A surface that mixes greasy and charged side chains poses a double problem: a binder has to cover the hydrocarbon without leaving polar groups cut off from both water and a partner. The site on the DUF3783 domain-containing protein from Oscillospiraceae was such a surface, built mainly from helices and a short strand, and the binder was a 124-residue nanobody. Binding was never measured, so every structure and outcome here is a computed prediction.

Target sequence: MKAHIAAAAPRAYHYGVKQADRQGLERVLEQLNISAKVIAPGQITQRVDRLDEPAPQGPFSGPAQSLLLLDGVDGELLQTLLAALKKEGVQVDYKAVVTPHNRQWTVLELLEELKRERQAIREAQKS

Starting nanobody: QVQLQESGGGLVQAGGSLRLSCAASGRIDSSYRIGWFRQAPGKEREFVATVDLSGGLTVYADFVKGRFTLSRDNAKNMVYLQMNSLKPEDTAVYYCGAGPRHPVSFSAEDFLYWGQGTQVTVSS

Structure prediction before any mutation:
């Protein structure tokens, strides 16, 4: 199946990006041919590998922090993307790449791990 | 808690090769990534390469792509940097660092533990 099929196109999922940053983020993703999808608040308990499924309807709320998840992005594209986001002044609290380990996590679990990792960096810097 | 030790540096002629090693010990596990940085006299420490970012993703700085190759021996907790086609401007102290696995940052500020460094000198 997979040996003769081209690699999946890069894809980005984003959650909670503020209105001021949304258009810049989407412009950068379009320029780099990275398809984009919004993570709805009702999807924060969905698995990372199920984010293309329809979002549940309803008035949901979720964490305040913003998140950008990148799937199918190689190292060169990743560096280009980060530089472009910086040039455009796009603010996103946490960014991560989808991995075989974290694909099965919920978005919330991944966001909490990213928070823990940032806290570990800050704690180490106080020493 | 994590100790890192670089080795394999030395003096080499331009066009030559060196293989740097980073031995990790202590409480190192799969929640960390290993990166190589370098610092030339009078300059800031700059990113060279990192491995195991987000499921085995390897990232190289633009100036070293194509000449350097990262590899890892998980059984020995070793990370290697094979440096080929060395140029005098590659002269620097090379450091390995360990940091959290998930952040998509290549800044030295996001790495928590550092080795003592190994000198690489490339003569013309």
């Amino acid at each position: 199946m997979k040996a003769h099929i081209a690699a999946a196109a890069p894809r980005a999922y984003h959650y909670g990006v503020k209105q001021a940053d949304r258009q810049g983020l989407e412009r950068v993703l379009e320029q780099l041919n990275i398809s984009a999808k919004v993570i709805a608040p009702g999807q924060i308990t969905q698995r990372v590998d199920r984010l293309d499924e329809p979002a549940p309807q309803g008035p949901f709320s979720g964490p305040a922090q913003s998140l950008l998840l990148l799937d199918g992005v190689d190292g060169e594209l990743l560096q280009t993307l980060l530089a472009a986001l910086k040039k455009e002044g796009v603010q996103v609290d946490y960014k991560a790449v989808v991995t075989p380990h974290n694909r099965q996590w919920t978005v919330l679990e991944l966001l909490e791990e990213l928070k823990r990792e940032r806290q570990a960096i800050r704690e180490a810097q106080k020493s | 808690q994590v100790q890192l030790q670089e080795s394999g540096g030395g003096l080499v002629q331009a066009g030559g090769s060196l293989r740097l090693s980073c031995a990790a010990s202590g409480r190192i596990d799969s929640s960390y990534r290993i990166g190589w940085f370098r610092q030339a006299p009078g300059k800031e420490r700059e990113f060279v390469a990192t491995v195991d970012l987000s499921g085995g993703l390897t990232v190289y700085a633009d100036f070293v792509k194509g000449r350097f190759t990262l590899s890892r021996d998980n059984a020995k907790n070793m990370v290697y940097l094979q440096m080929n086609s060395l140029k005098p401007e590659d002269t620097a102290v090379y450091y390995c660092g360990a940091g959290p696995r998930h952040p998509v940052s290549f800044s030295a500020e996001d790495f928590l533990y550092w080795g003592q460094g190994t000198q690489v000198t490339v003569s013309s």

Residues are numbered sequentially along each chain, not by an antibody scheme. In the starting model, the nanobody's CDR3 loop supplied most of the interface, with smaller contributions from CDR2 and the framework. Each trial began from the best design so far.

## Trial 1: V104G

V104G yielded a binder predicted to grip the target far less firmly than the starting design. In CDR3, V104 had nestled among target L78, L82, K95 and A96. The glycine variant could not be placed reliably, but removing the side chain presumably left this largely nonpolar patch uncovered and loosened the loop. Valine stayed.

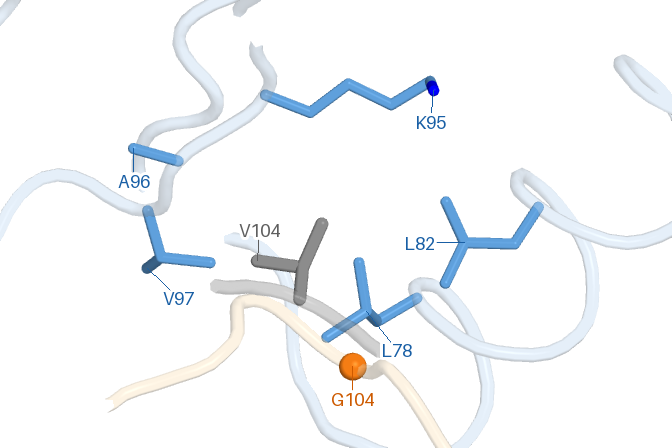
V104G, laid onto the earlier design's pose near target L78, L82, K95 and A96, with the old side chain gray, the new one orange and target residues blue. In every panel, a dashed line is a polar contact in that particular model; some don't hold up in repeat predictions, and the text doesn't count them.

## Trial 2: P100G/D110G

The prediction for P100G/D110G on the target was a large impairment. Binder P100 had rested against target E117 and I121, and binder D110 against I121. No trustworthy arrangement of the complex emerged afterward. Two glycines may have cost CDR3 both contact surface and stiffness, though their separate effects were unknown. Neither was kept.

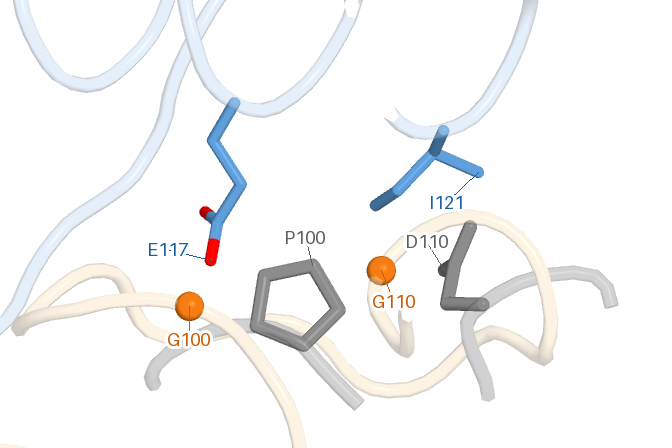
P100G/D110G beside target E117 and I121.

## Trial 3: H102Y

H102Y was likely very detrimental to binding, relative to the starting design. The CDR3 histidine had touched target W105, L110, L114 and E117, hydrogen bonding to E117 through both backbone and side chain. The variant's position was uncertain; perhaps the longer tyrosine ring fitted this space poorly. The edit was dropped.

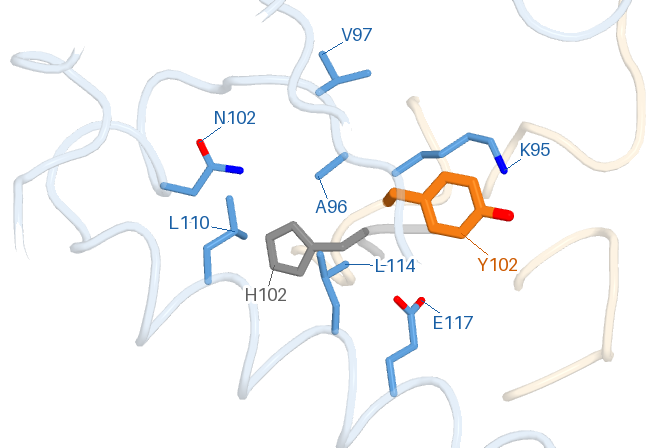
H102Y with target A96, N102, L110, L114 and E117.

## Trial 4: L112G

L112G probably left the nanobody binding less tightly, and was discarded. Late in CDR3, L112 had leaned on target A120 and I121, whereas the glycine variant had no dependable placement. Glycine offers no side chain to a helix surface and allows more backbone motion, and either could have mattered.

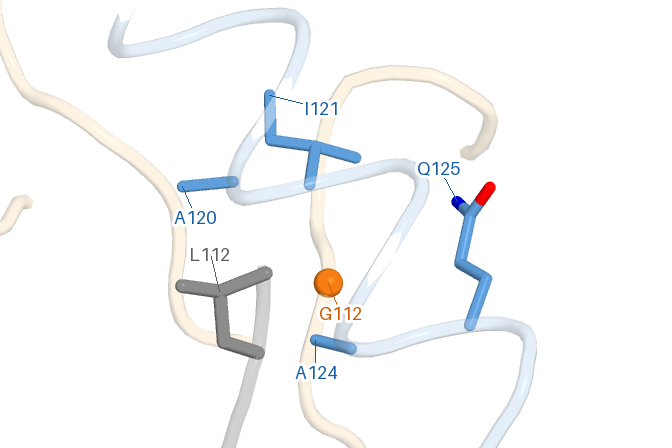
L112G near target A120, I121, A124 and Q125.

## Trial 5: H102V

H102V gave a binder expected to hold the target far less firmly than the starting design, with no clear bound arrangement. Valine is short and branches next to the backbone, so it may have been unable to follow histidine toward target W105, L110 and L114, or may have strained the loop. Histidine remained.

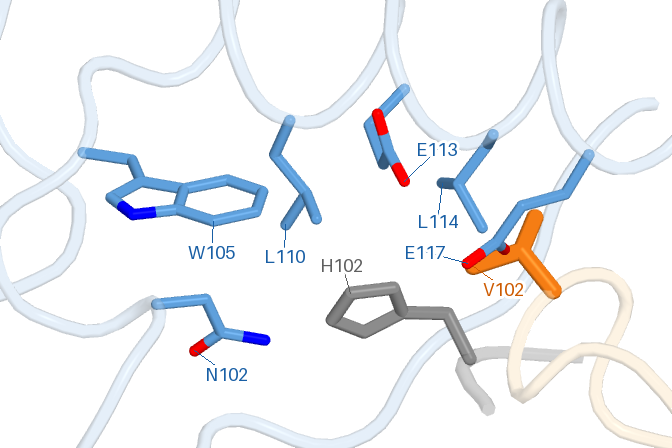
H102V, laid onto the earlier design's pose, with target W105, L110, L114 and E117.

## Trial 6: G55T/L57Q

For G55T/L57Q, the computed verdict was a severe impairment. In CDR2, G55 had made no consistent target contact, while L57 had lain against target D74. The variant could not be positioned with confidence. Threonine might have disturbed a turn that needed glycine, or polar glutamine might have replaced leucine poorly. Both edits were set aside.

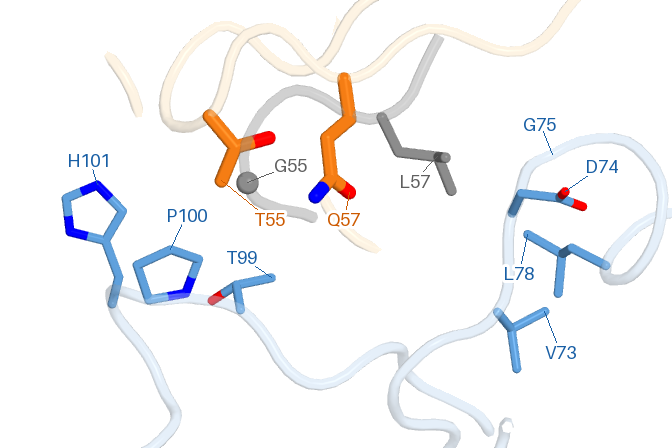
G55T/L57Q, laid onto the earlier design's pose, near target V73, D74, G75 and T99.

## Trial 7: P103Y

P103Y was predicted to be highly beneficial for binding, and was carried forward. Binder P103 had only grazed target K95 and E117. Tyrosine reached target Y94, E117, R118 and I121, hydrogen bonding to R118 and, through its backbone, to E117. Next door, binder V104 gained a backbone-to-backbone hydrogen bond with target K95.

Replacing proline frees a backbone NH, and the larger side chain plausibly filled space between strand and helix. These gains apparently outweighed losses that included the salt bridge from binder K65 to target E76.

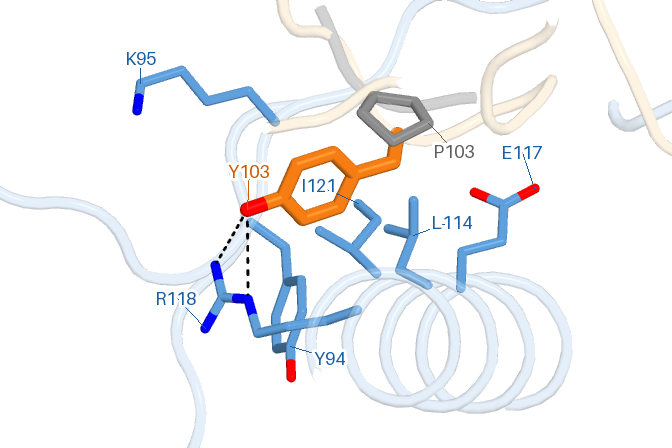
P103Y among target Y94, K95, E117, R118 and I121.

## Trial 8: H102L

In the model, H102L left the nanobody binding less tightly than the best design so far, and it was not adopted. Histidine had contacted target N102, W105 and E117, with a hydrogen bond to N102. Leucine kept the backbone bond to E117 but lay against target A96, E113 and L114. Binder R101 also lost its hydrogen bond to target H101, so the new packing may not have repaid the lost polar contacts.

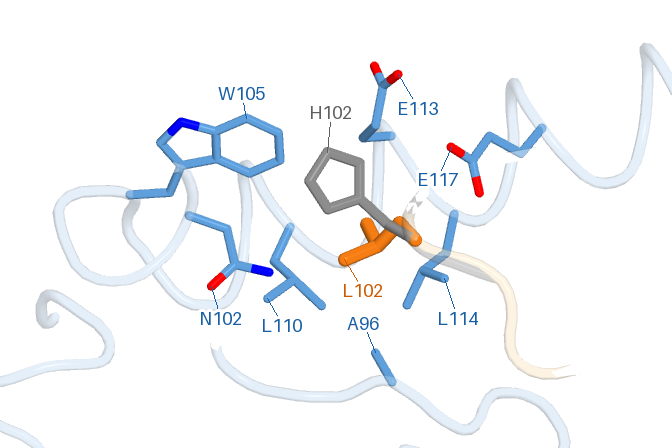
H102L with target A96, N102, W105, E113, L114 and E117.

## Trial 9: L112A

L112A yielded a binder predicted to grip more firmly, and it joined P103Y in the best design so far. Alanine gave up target A120 but still touched I121. Elsewhere, binder Y32, F47 and L53 gained contacts with target I121, Q79 and V97, respectively, while hydrogen bonds to target H101 and N102 disappeared. A methyl group perhaps let the nanobody settle differently without the looseness of glycine.

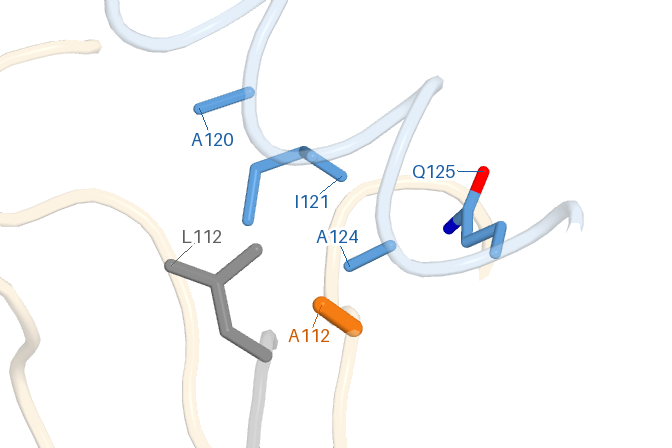
L112A beside target A120, I121, A124 and Q125.

## Trial 10: H102L/Y103I

H102L/Y103I on the target was a probable improvement, and both edits were retained. Binder L102 lost histidine's contacts with target H101 and W105 but stayed against E117. Binder I103 gave up tyrosine's hydrogen bond to target R118 and packed against Y94, L114, E117 and R118. Both backbone bonds to E117 survived, and binder D110 gained a salt bridge to target R122.

H102L alone had been unfavorable, so the two aliphatic neighbors may have fitted well together. However, Y103I was never tested alone, and L112A was now present, so neither edit could take the credit.

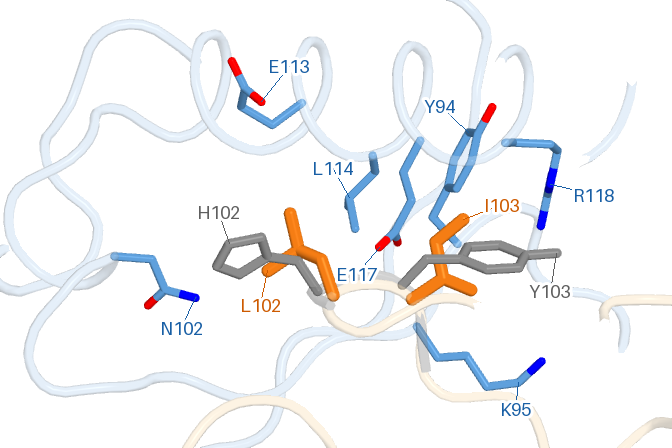
H102L/Y103I with target Y94, L114, E117 and R118.

## Trial 11: F111N

F111N was likely neutral for binding, relative to the best design so far, and was not carried forward. Both residues at this CDR3 position hydrogen bonded to target Q125 through the backbone. That interaction needs no particular side chain, which may explain why so large a chemical change mattered so little.

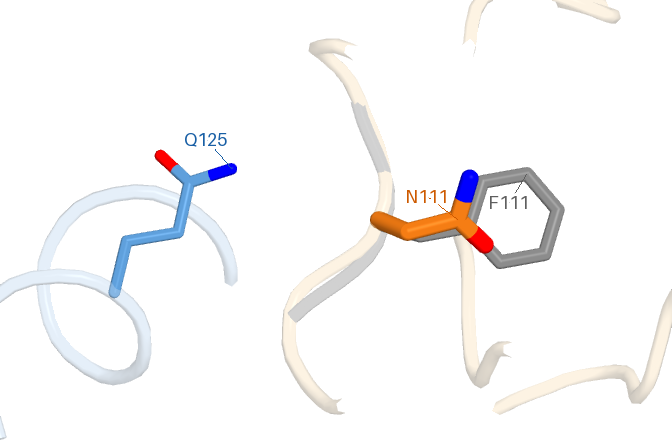
F111N next to target Q125.

## Trial 12: L102Y

L102Y was expected to leave the nanobody binding less tightly, so leucine stayed. Tyrosine preserved the contacts with target E117 and added W105 and E113. However, binder V104 parted from target L82, and the salt bridge to target R122 vanished. Accommodating the ring may have shifted the rest of CDR3, consistent with tyrosine's earlier poor showing here.

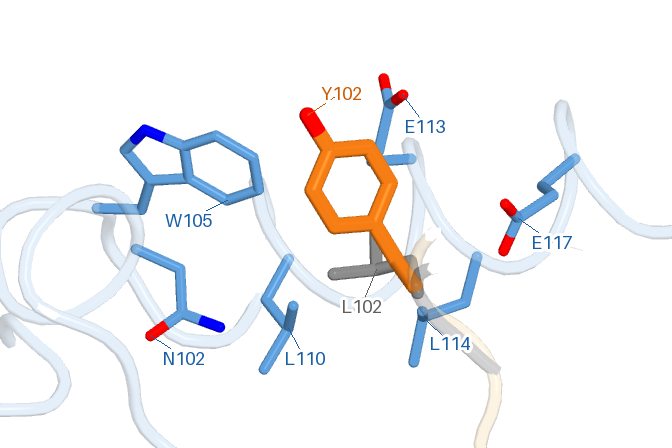
L102Y among target W105, E113, L114 and E117.

## Trial 13: L102N

L102N produced a binder computed to grip far less firmly than the best design so far, and was rejected. Asparagine kept leucine's contacts with target E117 and even added a hydrogen bond to it, while binder Y32 lost target I121 and the R122 salt bridge broke. An amide must shed water to enter an interface, and the new bond may not have covered that cost.

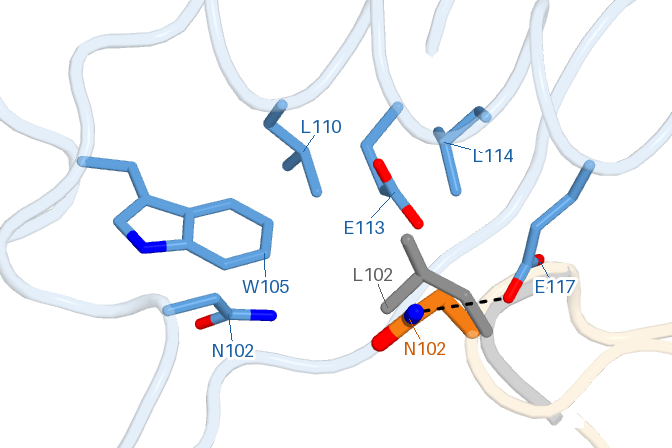
L102N near target W105, L110, L114 and E117.

## Trial 14: G99L

The modelled effect of G99L on binding was a large impairment, and glycine was retained. Either residue at this CDR3 position merely brushed target I121, so direct contacts did not explain the result. Other contacts were reshuffled, with binder Y32 and I103 leaving target I121 and Y94, respectively, suggesting that the added bulk distorted the loop.

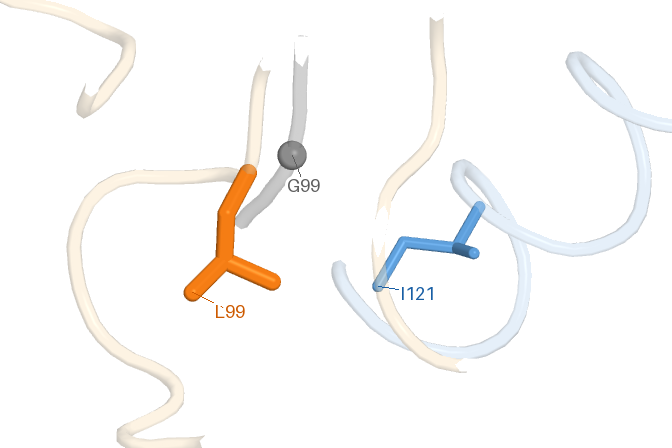
G99L beside target I121.

## Trial 15: V104M/A112F

V104M/A112F was predicted to be strongly detrimental to binding, and neither edit survived. Binder M104 touched only target V97, abandoning valine's place among L78, L82, K95 and A96 and its backbone bond to K95. Binder F112 spread from target I121 onto A120 and A124, while nearby links to R122 and Q125 were lost. Either larger side chain could have pushed CDR3 out of position.

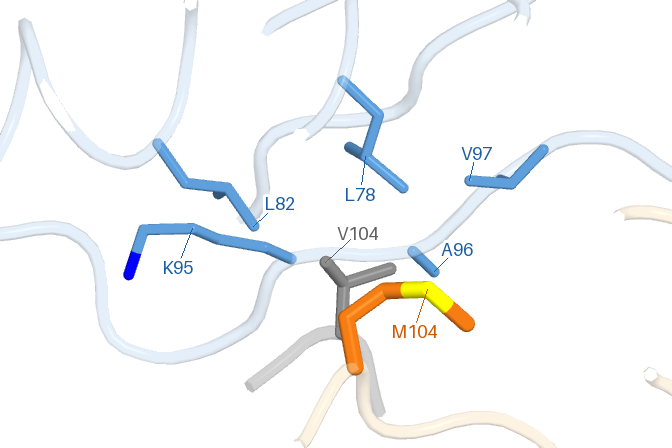
V104M with target L78, L82, K95, A96 and V97.

## Trial 16: S54G/S107E

S54G/S107E probably left the nanobody binding about as tightly as before, and the pair was not taken up. In CDR2, position 54 only skimmed target V97 and T99 with either residue. In CDR3, S107 had lacked a steady partner, whereas glutamate formed a salt bridge with target K86. The bridge from binder D110 to target R122 disappeared, so one charge pair may simply have replaced another.

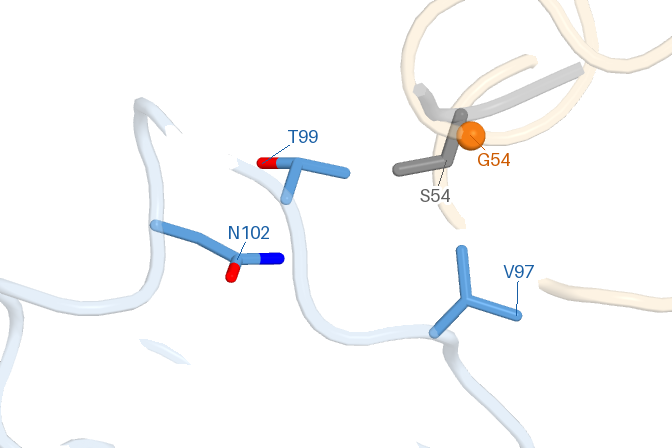
S54G near target V97, T99 and N102.

## Trial 17: F106W/Y113R

F106W/Y113R yielded a binder predicted to grip less firmly than the best design so far, and was not kept. Binder W106 retained target L78 and L82 and added a hydrogen bond to Q79. Binder R113 retained target A124 and added one to S127. Meanwhile, binder A112 slid from target I121 to A124 and Q125. The new bonds, competing with water, may have been worth less than the original fit, though neither edit was isolated.

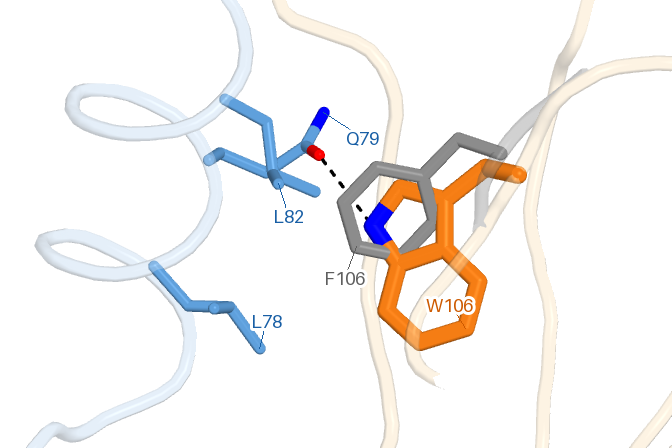
F106W beside target L78, Q79 and L82.

## What the target wants

The best design overall came from trial 10. It carried H102L/P103I/L112A relative to the start and was predicted to bind far better.

Final nanobody: QVQLQESGGGLVQAGGSLRLSCAASGRIDSSYRIGWFRQAPGKEREFVATVDLSGGLTVYADFVKGRFTLSRDNAKNMVYLQMNSLKPEDTAVYYCGAGPRLIVSFSAEDFAYWGQGTQVTVSS

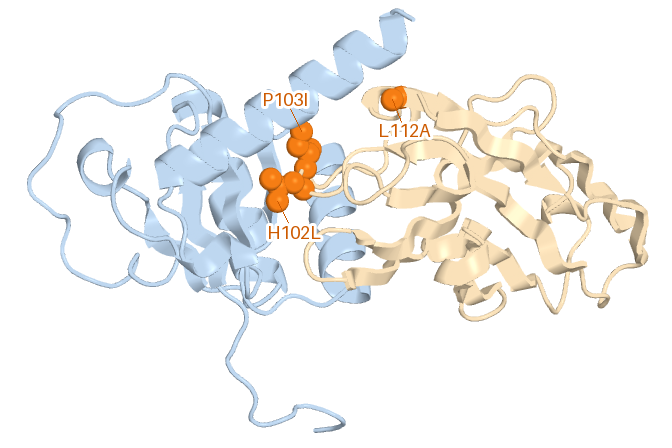
The whole final complex, with the target pale blue, the binder pale orange and the side chains that differ from the start as orange spheres.

The predictions favored a CDR3 that combined nonpolar side chains with backbone hydrogen bonds. Binder V104 and F106 covered target L78 and L82, and the V104 backbone paired with target K95. A substantial hydrophobic residue at binder position 103, tyrosine or finally isoleucine, spanned target Y94 and R118. Leucine served at 102 alongside that isoleucine, although histidine had done better alongside tyrosine. The backbone of binder residues 101 to 103 engaged target E117, while binder Y32, P100 and a small alanine at 112 gathered around target I121. Binder E109, D110 and F111 added polar links to target R122 and Q125.

The predictions disfavored glycine at binder positions 104 and 112, leucine at 99, and tyrosine, valine or asparagine at 102. They also went against P100G/D110G, G55T/L57Q, V104M/A112F and F106W/Y113R, judged only as pairs. An extra hydrogen bond or salt bridge was no guarantee of better predicted binding when existing contacts were lost along the way.